Side-chain substitutions in a minibinder against an HTH gntR-type domain-containing protein

Our target is an HTH gntR-type domain-containing protein: MARGIVVTSLVDAVVEDLRTLVVTGELAPGTPLTELDVATRYDVARASARAAIERLTSDNVLVRANHKTARVVELGPDDVRDIYRTRTYLESEVLRRLAARRLVPDAARTANAEIAALWAAGSYAVVEPDMRFHTSLIDALGSSRTSAVYHSLAFEVKLCMAQLQGRQRLSPAIIVAEHARLLELIGAGDADGAAAMLDEHLARARELLAASLGGEAGPEASLPSSALPRD

Our starting binder is: GDEEVKAKVREGLEAIKALGVSPREALAVAYRALRVLKKMRASSDRERSREERRRNIENYLEVAREYFRKEGLGREFRAMLRRFRRAA

In silico complex, binder last:
């Protein structure tokens, strides 16, 4: 007898759909989201809409200032740097420990291959397999608490990846090559090399995204078109 | 053009091979990537991007057909293609 989870609660379904709209950018950063908006969109009771908003707020998908209206999270350059610094702390130590065991999970290889396949087919839309590459490495350590901590950051990491993808600031070809190098270093048992490569990998994405969000410190605020990836 | 896309697909399939992914797993990866492309939302106002996506998928399938045939997976590729065309 097969047992599938076919039904999520109504609140769960609303939450998951709203998360998707935020990640895809259909709900723009800073957009207010009221109980009435949610109730109307999903044809649900106000209590269900309130529960969904409360859950999204506790998960850092929405933010609520001193006012009562929740708004879609808006990541500034400092937020991006802080998120990526946290990634570096957690992911670098995990990679060192995987390298000490020469443990390269098949799931990470497969995730990187999916990025390559999407890029080959003309797509920059690599957020899901990019996220899976990193989570498969974290999870391969076998520490349930390390996994839980990283996964609590996962929505914000995914949002950063989606914004990079939407701005086409980082080519999937570069991502695939850097991921392949990470796996190579892990498989070779090079803990220090793996950590250093990860730091470079994360730093590149971090600074490209932070700059594109208006963190530019240079005297000229207007960037030429050459600041965007070119074909 | 079409030849640039096909060249990129060949490079991508070779990159997947270099990653140590078995040919059977590469076929599964190809299916998942194609499903993502089929479901992608075009940017607003971009009817031409829907047509470009369709052409890119067909160019991908053309190159992939020959690649998987050479790997001894021609029957499996055709089965995957039937699944892909039935999927929403």
């Amino acid at each position: 007898m097969a047992r599938g989870i076919v039904v999520t609660s109504l609140v769960d379904a609303v939450v998951e759909d709203l998360r998707t709209l935020v990640v895809t950018g259909e709900l723009a950063p800073g957009t207010p989201l009221t109980e009435l908006d949610v109730a109307t969109r999903y044809d649900v009771a106000r209590a269900s809409a309130r529960a969904a908003i409360e859950r999204l707020t506790s998960d850092n998908v929405l933010v609520r200032a001193n006012h009562k209206t929740a708004r879609v999270v808006e990541l500034g350059p400092d937020d991006v740097r802080d998120i990526y610094r946290t990634r570096t702390y957690l992911e670098s130590e995990v990679l060192r420990r995987l390298a000490a065991r020469r443990l390269v999970p098949d799931a990470a290889r497969t995730a990187n291959a999916e990025i390559a396949a999407l890029w080959a087919a003309g797509s920059y839309a690599v957020v899901e397999p990019d996220m899976r590459f990193h989570t498969s490495l974290i999870d391969a350590l076998g520490s349930s608490r390390t996994s839980a901590v990283y996964h609590s950051l996962a929505f914000e990491v995914k949002l950063c990846m989606a914004q990079l993808q939407g701005r086409q600031r980082l080519s999937p070809a570069i991502i695939v090559a850097e991921h392949a190098r990470l796996l190579e270093l892990i498989g070779a048992g090079d803990a220090d090399g793996a950590a250093a490569m990860l730091d470079e990998h994360l730093a590149r994405a971090r600074e490209l995204l932070a700059a594109s969000l208006g963190g530019e410190a240079g005297p000229e605020a207007s960037l030429p078109s050459s600041a965007l990836p070119r074909d | 053009g079409d030849e640039e896309v096909k060249a990129k697909v060949r490079e991508g399939l070779e990159a997947i091979k270099a990653l140590g992914v078995s040919p059977r797993e590469a076929l599964a990866v190809a299916y998942r990537a194609l499903r993502v492309l089929k479901k992608m939302r075009a940017s607003s106002d971009r009817e031409r991007s829907r047509e470009e996506r369709r052409r890119n998928i067909e160019n991908y399938l053309e190159v992939a057909r020959e690649y998987f045939r050479k790997e001894g997976l021609g029957r499996e590729f055709r089965a995957m293609l039937r699944r892909f065309r039935r999927a929403a």

Nothing here is measured in an experiment; the structures and the effects on binding are all computed predictions.

We begin with Met40 to Ser, in a binder loop. All told, this variant is predicted to bind much as the starting design does. Methionine rests against the target's Ala125, while serine finds no lasting partner, and elsewhere binder Glu25 gains a hydrogen bond to target Thr110. The lost contact may be minor, or it may be offset. The starting design remains our baseline.

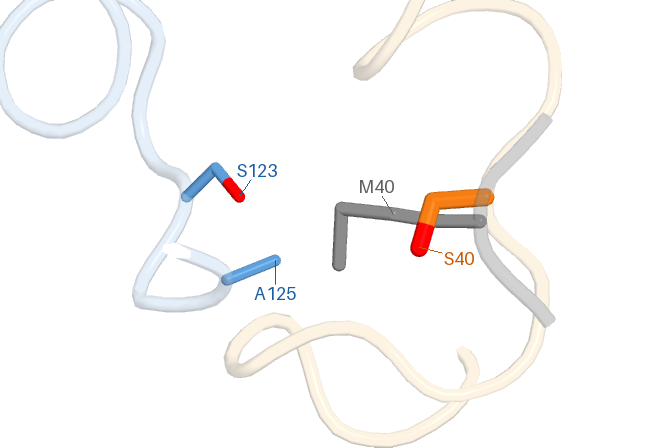
Met40 to Ser, with the old side chain in gray, the new one in orange, and target Ser123 and Ala125 in blue. Throughout, dashed lines are the polar contacts of just the one model drawn; the text goes by what most predictions agree on, which may be fewer bonds.

Now take Val21 to Met and Arg41 to Gly in the binder's loops, with Glu25 to Leu and Arg32 to Val in helix 2. The computed verdict is strongly destabilizing for binding, and the binder cannot be placed reliably. Of the original residues, Arg32 is the most engaged, forming a salt bridge with target Glu114. Valine cannot supply that charge, which makes it a suspect, though we cannot separate the substitutions.

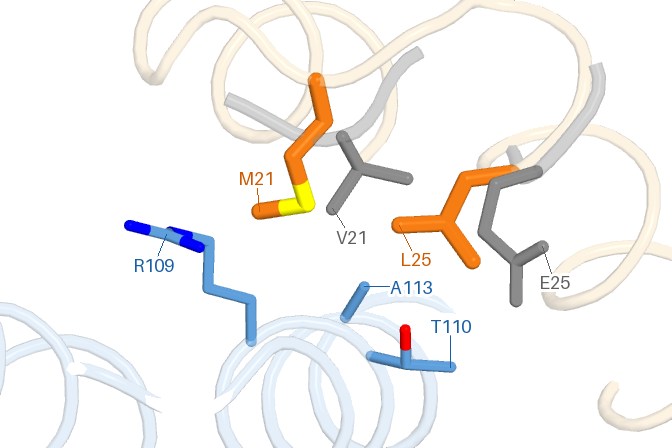
Val21 to Met and Glu25 to Leu, overlaid on the baseline pose near target Arg109, Thr110 and Ala113.

After Asn56 to Leu, in helix 3, the binder is expected to hold the target far more tightly than the baseline does. Asparagine only grazes target Ala121, whereas leucine settles against both Ala120 and Ala121. Their methyl groups plausibly suit a hydrocarbon better than a polar amide. Binder Tyr60 also trades its packing against Ala121 for a hydrogen bond to the backbone of target Ala117. This variant becomes the baseline.

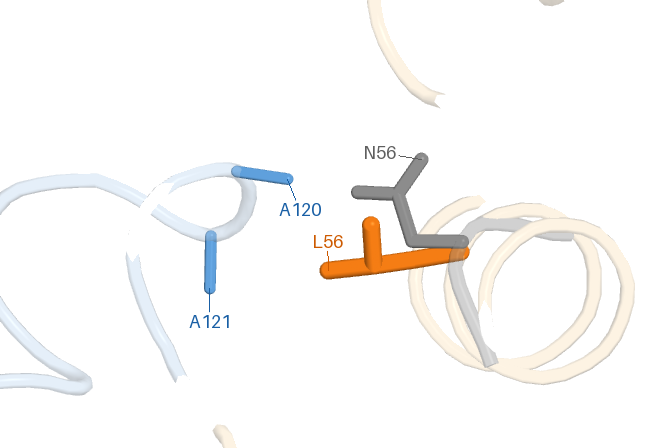
Asn56 to Leu beside target Ala120 and Ala121, with the old binder overlaid on the new pose.

The variant with Val36 to Ala, in helix 2, is predicted to bind more weakly. Alanine still reaches target Leu118, as valine does, but binder Leu56 leaves target Ala121 and binder Tyr60 loses its hydrogen bond. Binder Arg32 also ends up near another positive charge, target Arg132. Perhaps a lone methyl group is too little to keep the helices seated.

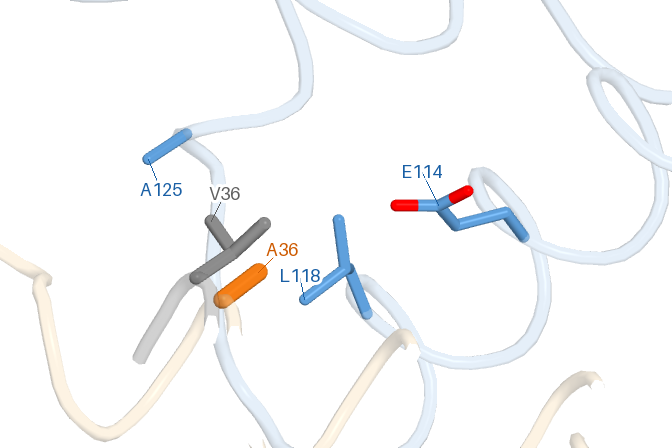
Val36 to Ala, with target Glu114, Leu118 and Ala125.

Next we combine Val21 to Leu, Glu25 to Gln, Val36 to Ser and Arg41 to Tyr. The prediction is a large destabilization of binding, with no trustworthy bound arrangement. In the current baseline, binder Arg41 forms salt bridges with target Asp17 and Glu26, which neutral tyrosine cannot reproduce. Serine, meanwhile, offers a hydroxyl to the target's greasy Leu118. Either could contribute, but neither is tested alone.

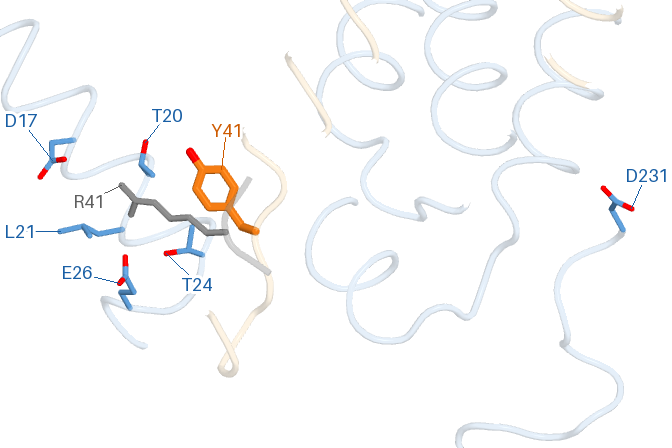
Arg41 to Tyr, with target residues including Asp17, Thr20 and Glu26.

With Gly12 to Met, in helix 1, the binder's modelled grip is looser than the baseline's. Glycine skims target Ala116 and Trp119, while methionine lies against target Ala120. Binder Val21 picks up target Arg109, but the hydrogen bond from binder Tyr60 disappears. One reading is that a long side chain here disturbs the close approach of the two proteins.

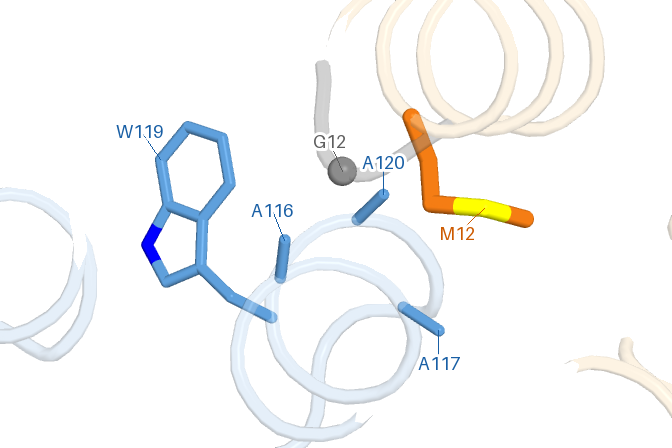
Gly12 to Met, facing target Ala116, Ala117, Trp119 and Ala120.

Leu19 to Trp, also in helix 1, gives a variant that is computed to bind more weakly. Leucine touches target Val176, and tryptophan spreads over Asn112, Ala113, Ala116 and Ala180 as well. But the binder shifts: its Ile16 comes off target Ala117, its Leu56 comes off target Ala121, and its Tyr60 gives up the hydrogen bond. The big ring seems to buy local contact at the expense of the overall fit.

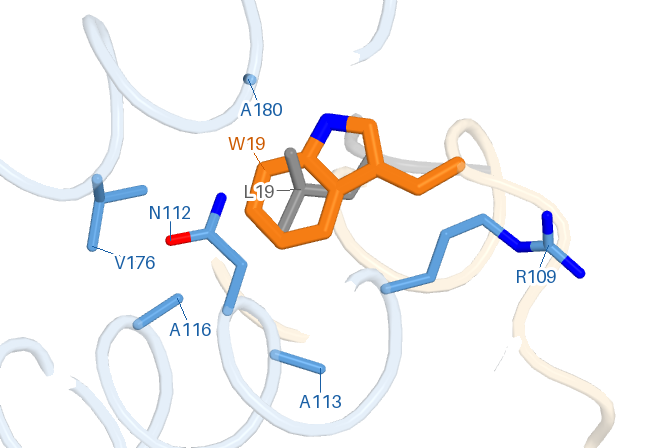
Leu19 to Trp, among target Asn112, Ala113, Ala116, Val176 and Ala180.

For Val36 to Met, the predicted effect is stabilizing for binding. Both side chains lean on target Leu118, and no other contact changes, so the contacts alone do not explain the gain. Flexible methionine may simply fit that leucine more snugly. We carry Met36 forward alongside Leu56.

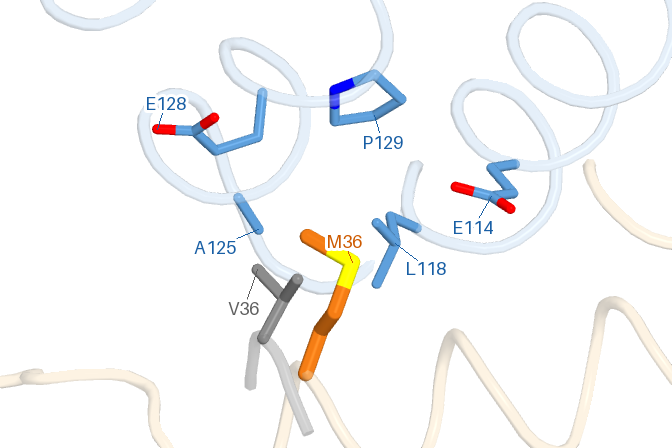
Val36 to Met, with target Leu118, Ala125 and Pro129 among the neighbors.

After Glu11 to Gln and Ile16 to Val in helix 1, plus Arg32 to Thr and Ala33 to Gly in helix 2, we expect a far looser hold than the baseline's. No dependable pose emerges. The substitutions trim binder Ile16, which covers target Ala113, Ala116 and Ala117, remove the charge that pairs with target Glu114, and take a methyl group away from target Ala117 and Leu118. Glycine also tends to loosen helices. The damage may well be shared.

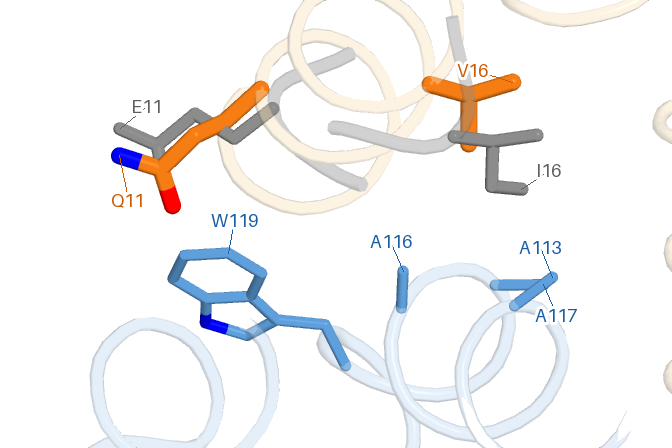
Ile16 to Val and Glu11 to Gln, overlaid on the baseline pose near target Ala113, Ala116, Ala117 and Trp119.

The variant with Glu11 to Lys alone is predicted to bind far more weakly. Glutamate only brushes target Trp119, and lysine makes no consistent contact, so the local picture explains little. The binder moves, however, separating its Lys8 from target Ala120, its Arg41 from target Asp17 and its Leu56 from target Ala121. Reversing a charge one helical turn from Lys8 may act indirectly.

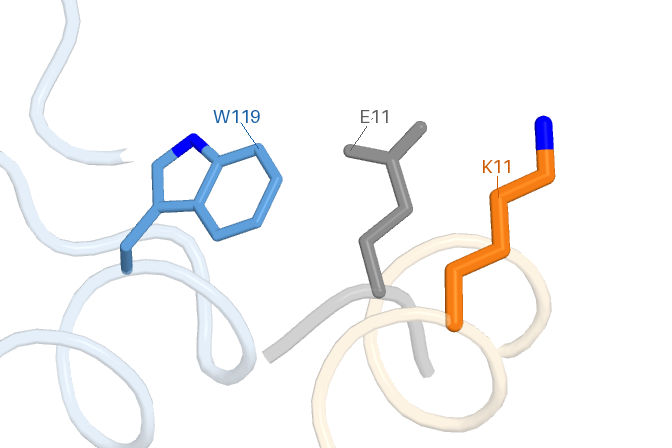
Glu11 to Lys, near target Trp119.

Now consider Glu11 to Ala together with Val29 to Ile, Met36 to Val and Leu37 to Ile in helix 2. The computed verdict is stabilizing for binding. Binder Ile29 keeps target Ala113 and Glu114 and adds Thr110, while binder Ile37 keeps target Leu118 and adds Ala121. The binder's Ala11 and Val36 have the same partners as their predecessors, and its Leu19 loses target Val176. Broader nonpolar coverage by the isoleucines is a reasonable explanation, but the credit belongs to the group. All four enter the baseline, returning position 36 to valine.

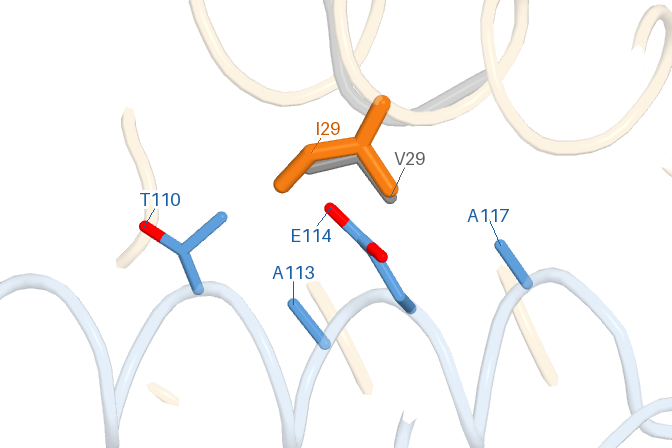
Val29 to Ile, with target Thr110, Ala113, Glu114 and Ala117.

After Met40 to Leu, the binder is modelled to hold on about as tightly as the baseline. Methionine here hardly reaches target Ala121, while leucine sits against target Ala125. Since neither serine nor leucine makes a clear difference, this loop position probably contributes little. We keep methionine.

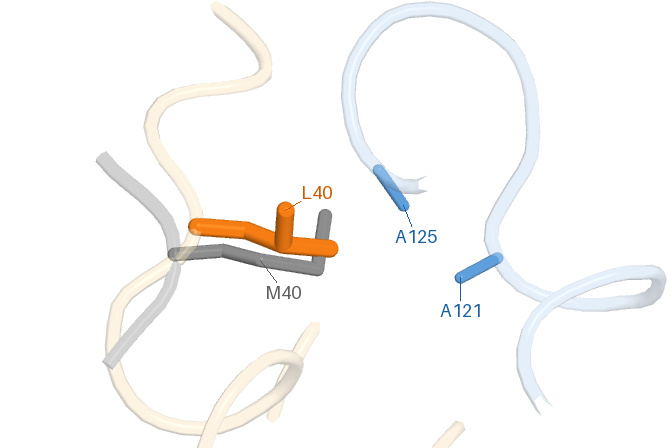
Met40 to Leu, beside target Ala121 and Ala125.

All told, the Ala33 to Ile variant is expected to bind far more weakly. The binder's alanine nestles against target Ala117 and Leu118, and with isoleucine there is no credible placement of the binder. The likely reason is space: where helices approach this closely, a branched side chain can wedge them apart.

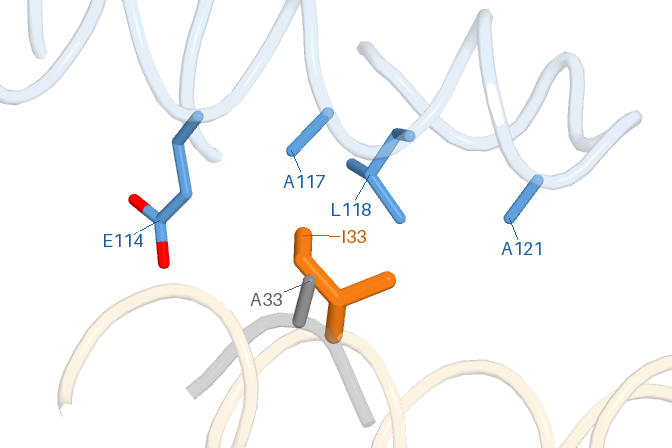
Ala33 to Ile, opposite target Glu114, Ala117, Leu118 and Ala121.

Ile29 to Ala comes out as strongly destabilizing for predicted binding. Alanine retains target Ala113 and Glu114 but loses Thr110, and the pose slides. Binder Glu25 loses its hydrogen bond to Thr110 and nears the like-charged target Asp106. Binder Arg41 parts from target Glu26, and binder Tyr60 loses its hydrogen bond. Bulk at position 29 appears to help keep the whole interface in register.

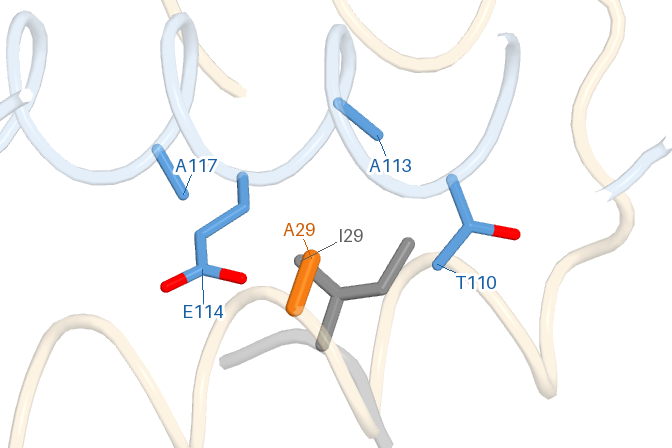
Ile29 to Ala, with target Thr110, Ala113, Glu114 and Ala117.

With Lys8 to Arg, in helix 1, the computed hold is far looser than the baseline's. Lysine lies against target Ala120, while arginine contacts both Trp119 and Ala120 and hydrogen bonds to their backbone. That looks attractive, but the binder is displaced, and its Leu56 loses target Ala121 while its Tyr60 loses the bond to target Ala117. The new hydrogen bonds apparently do not repay the rearrangement.

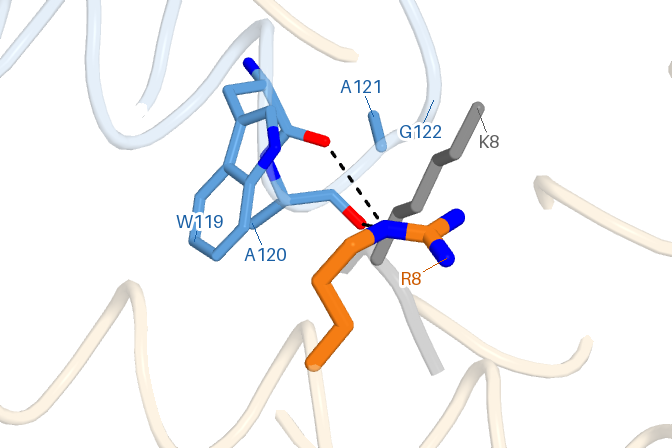
Lys8 to Arg, alongside target Trp119, Ala120, Ala121 and Gly122.

The variant combining Ala15 to Ile, Ile16 to Met, Arg41 to Ala and Leu56 to Phe is predicted to bind far more weakly. In binder helix 1, Ile15 gains target Ala116 while Met16 loses it, and in helix 3, Phe56 keeps leucine's partners. Binder Ala41 gives up the salt bridges and a contact with target Thr20. The binder's Leu19 and Ile29 also slip off target Ala113 and Thr110, respectively. Lost charge pairing and disturbed packing could both matter.

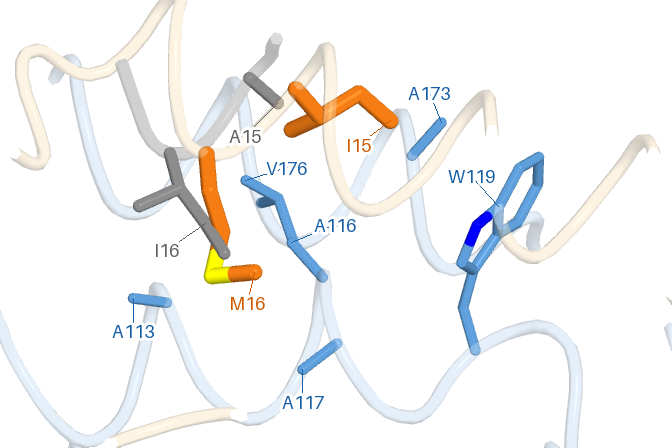
Ile16 to Met and Ala15 to Ile, near target Ala113, Ala116, Ala117 and Trp119.

For Leu19 to Tyr, the modelled verdict is strongly destabilizing for binding. In this baseline leucine rests on target Ala113; tyrosine leaves it for Val176 and Ala180, and binder Met40 gains target Ala121. Taken with the tryptophan result, this suggests that large aromatic rings fit poorly here, even when they find surface to touch.

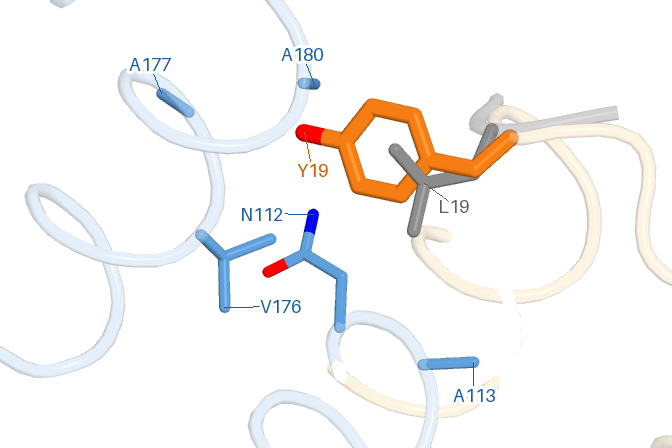
Leu19 to Tyr, with target Asn112, Ala113, Val176 and Ala180.

After Ala15 to Val, Leu19 to Met, Arg41 to Ala and, in helix 3, Glu47 to Arg, the binder is expected to hold on far more loosely than the baseline. Binder Val15 loses alanine's packing against target Trp119, Met19 adds target Asn112, and position 47 has no regular partner either way. The salt bridges from binder Arg41 vanish, as does the hydrogen bond from binder Tyr60. New contacts, including a hydrogen bond from binder Arg48 to the backbone of target Gly122, seem not to compensate, though no single substitution can be blamed.

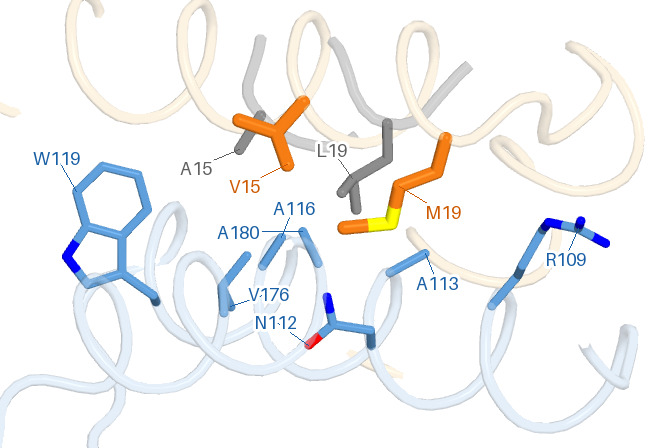
Leu19 to Met and Ala15 to Val, near target Asn112, Ala113, Ala116, Trp119 and Val176.

The best design overall therefore carries Glu11 to Ala, Val29 to Ile, Leu37 to Ile and Asn56 to Leu. It is predicted to bind far better than the start, and its interface is modelled with confidence.

Its sequence is: GDEEVKAKVRAGLEAIKALGVSPREALAIAYRALRVIKKMRASSDRERSREERRRLIENYLEVAREYFRKEGLGREFRAMLRRFRRAA

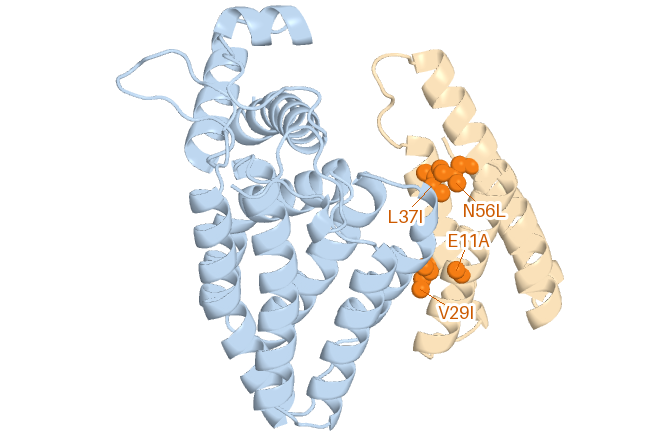
The whole final complex, with the target in pale blue, the binder in pale orange, and side chains that differ from the start as orange spheres.

So what does this target want? The predictions favor closely fitted nonpolar side chains along its alanine-rich helix, from Thr110 to Ala121. The clearest case is leucine at binder position 56, against target Ala120 and Ala121. Isoleucines at binder positions 16, 29 and 37 extend that surface, although their advantage over similar side chains is never isolated. Position 33 favors a small alanine, position 36 valine or methionine, position 19 leucine, and position 12 glycine over methionine.

Around that core, the favored design pairs binder Arg32 with target Glu114 and binder Arg41 with target Asp17 and Glu26, though both arginines are only ever replaced alongside other substitutions. Binder Glu25 hydrogen bonds to target Thr110, and binder Tyr60 to the backbone of target Ala117. Every variant seen to lose that backbone bond has weaker predicted binding.

In the binder, the predictions disfavor aromatic rings at 19, bulk at 33, alanine at 29 or 36, lysine at 11 and arginine at 8. Above all, they favor added contact only when the rest of the interface stays seated.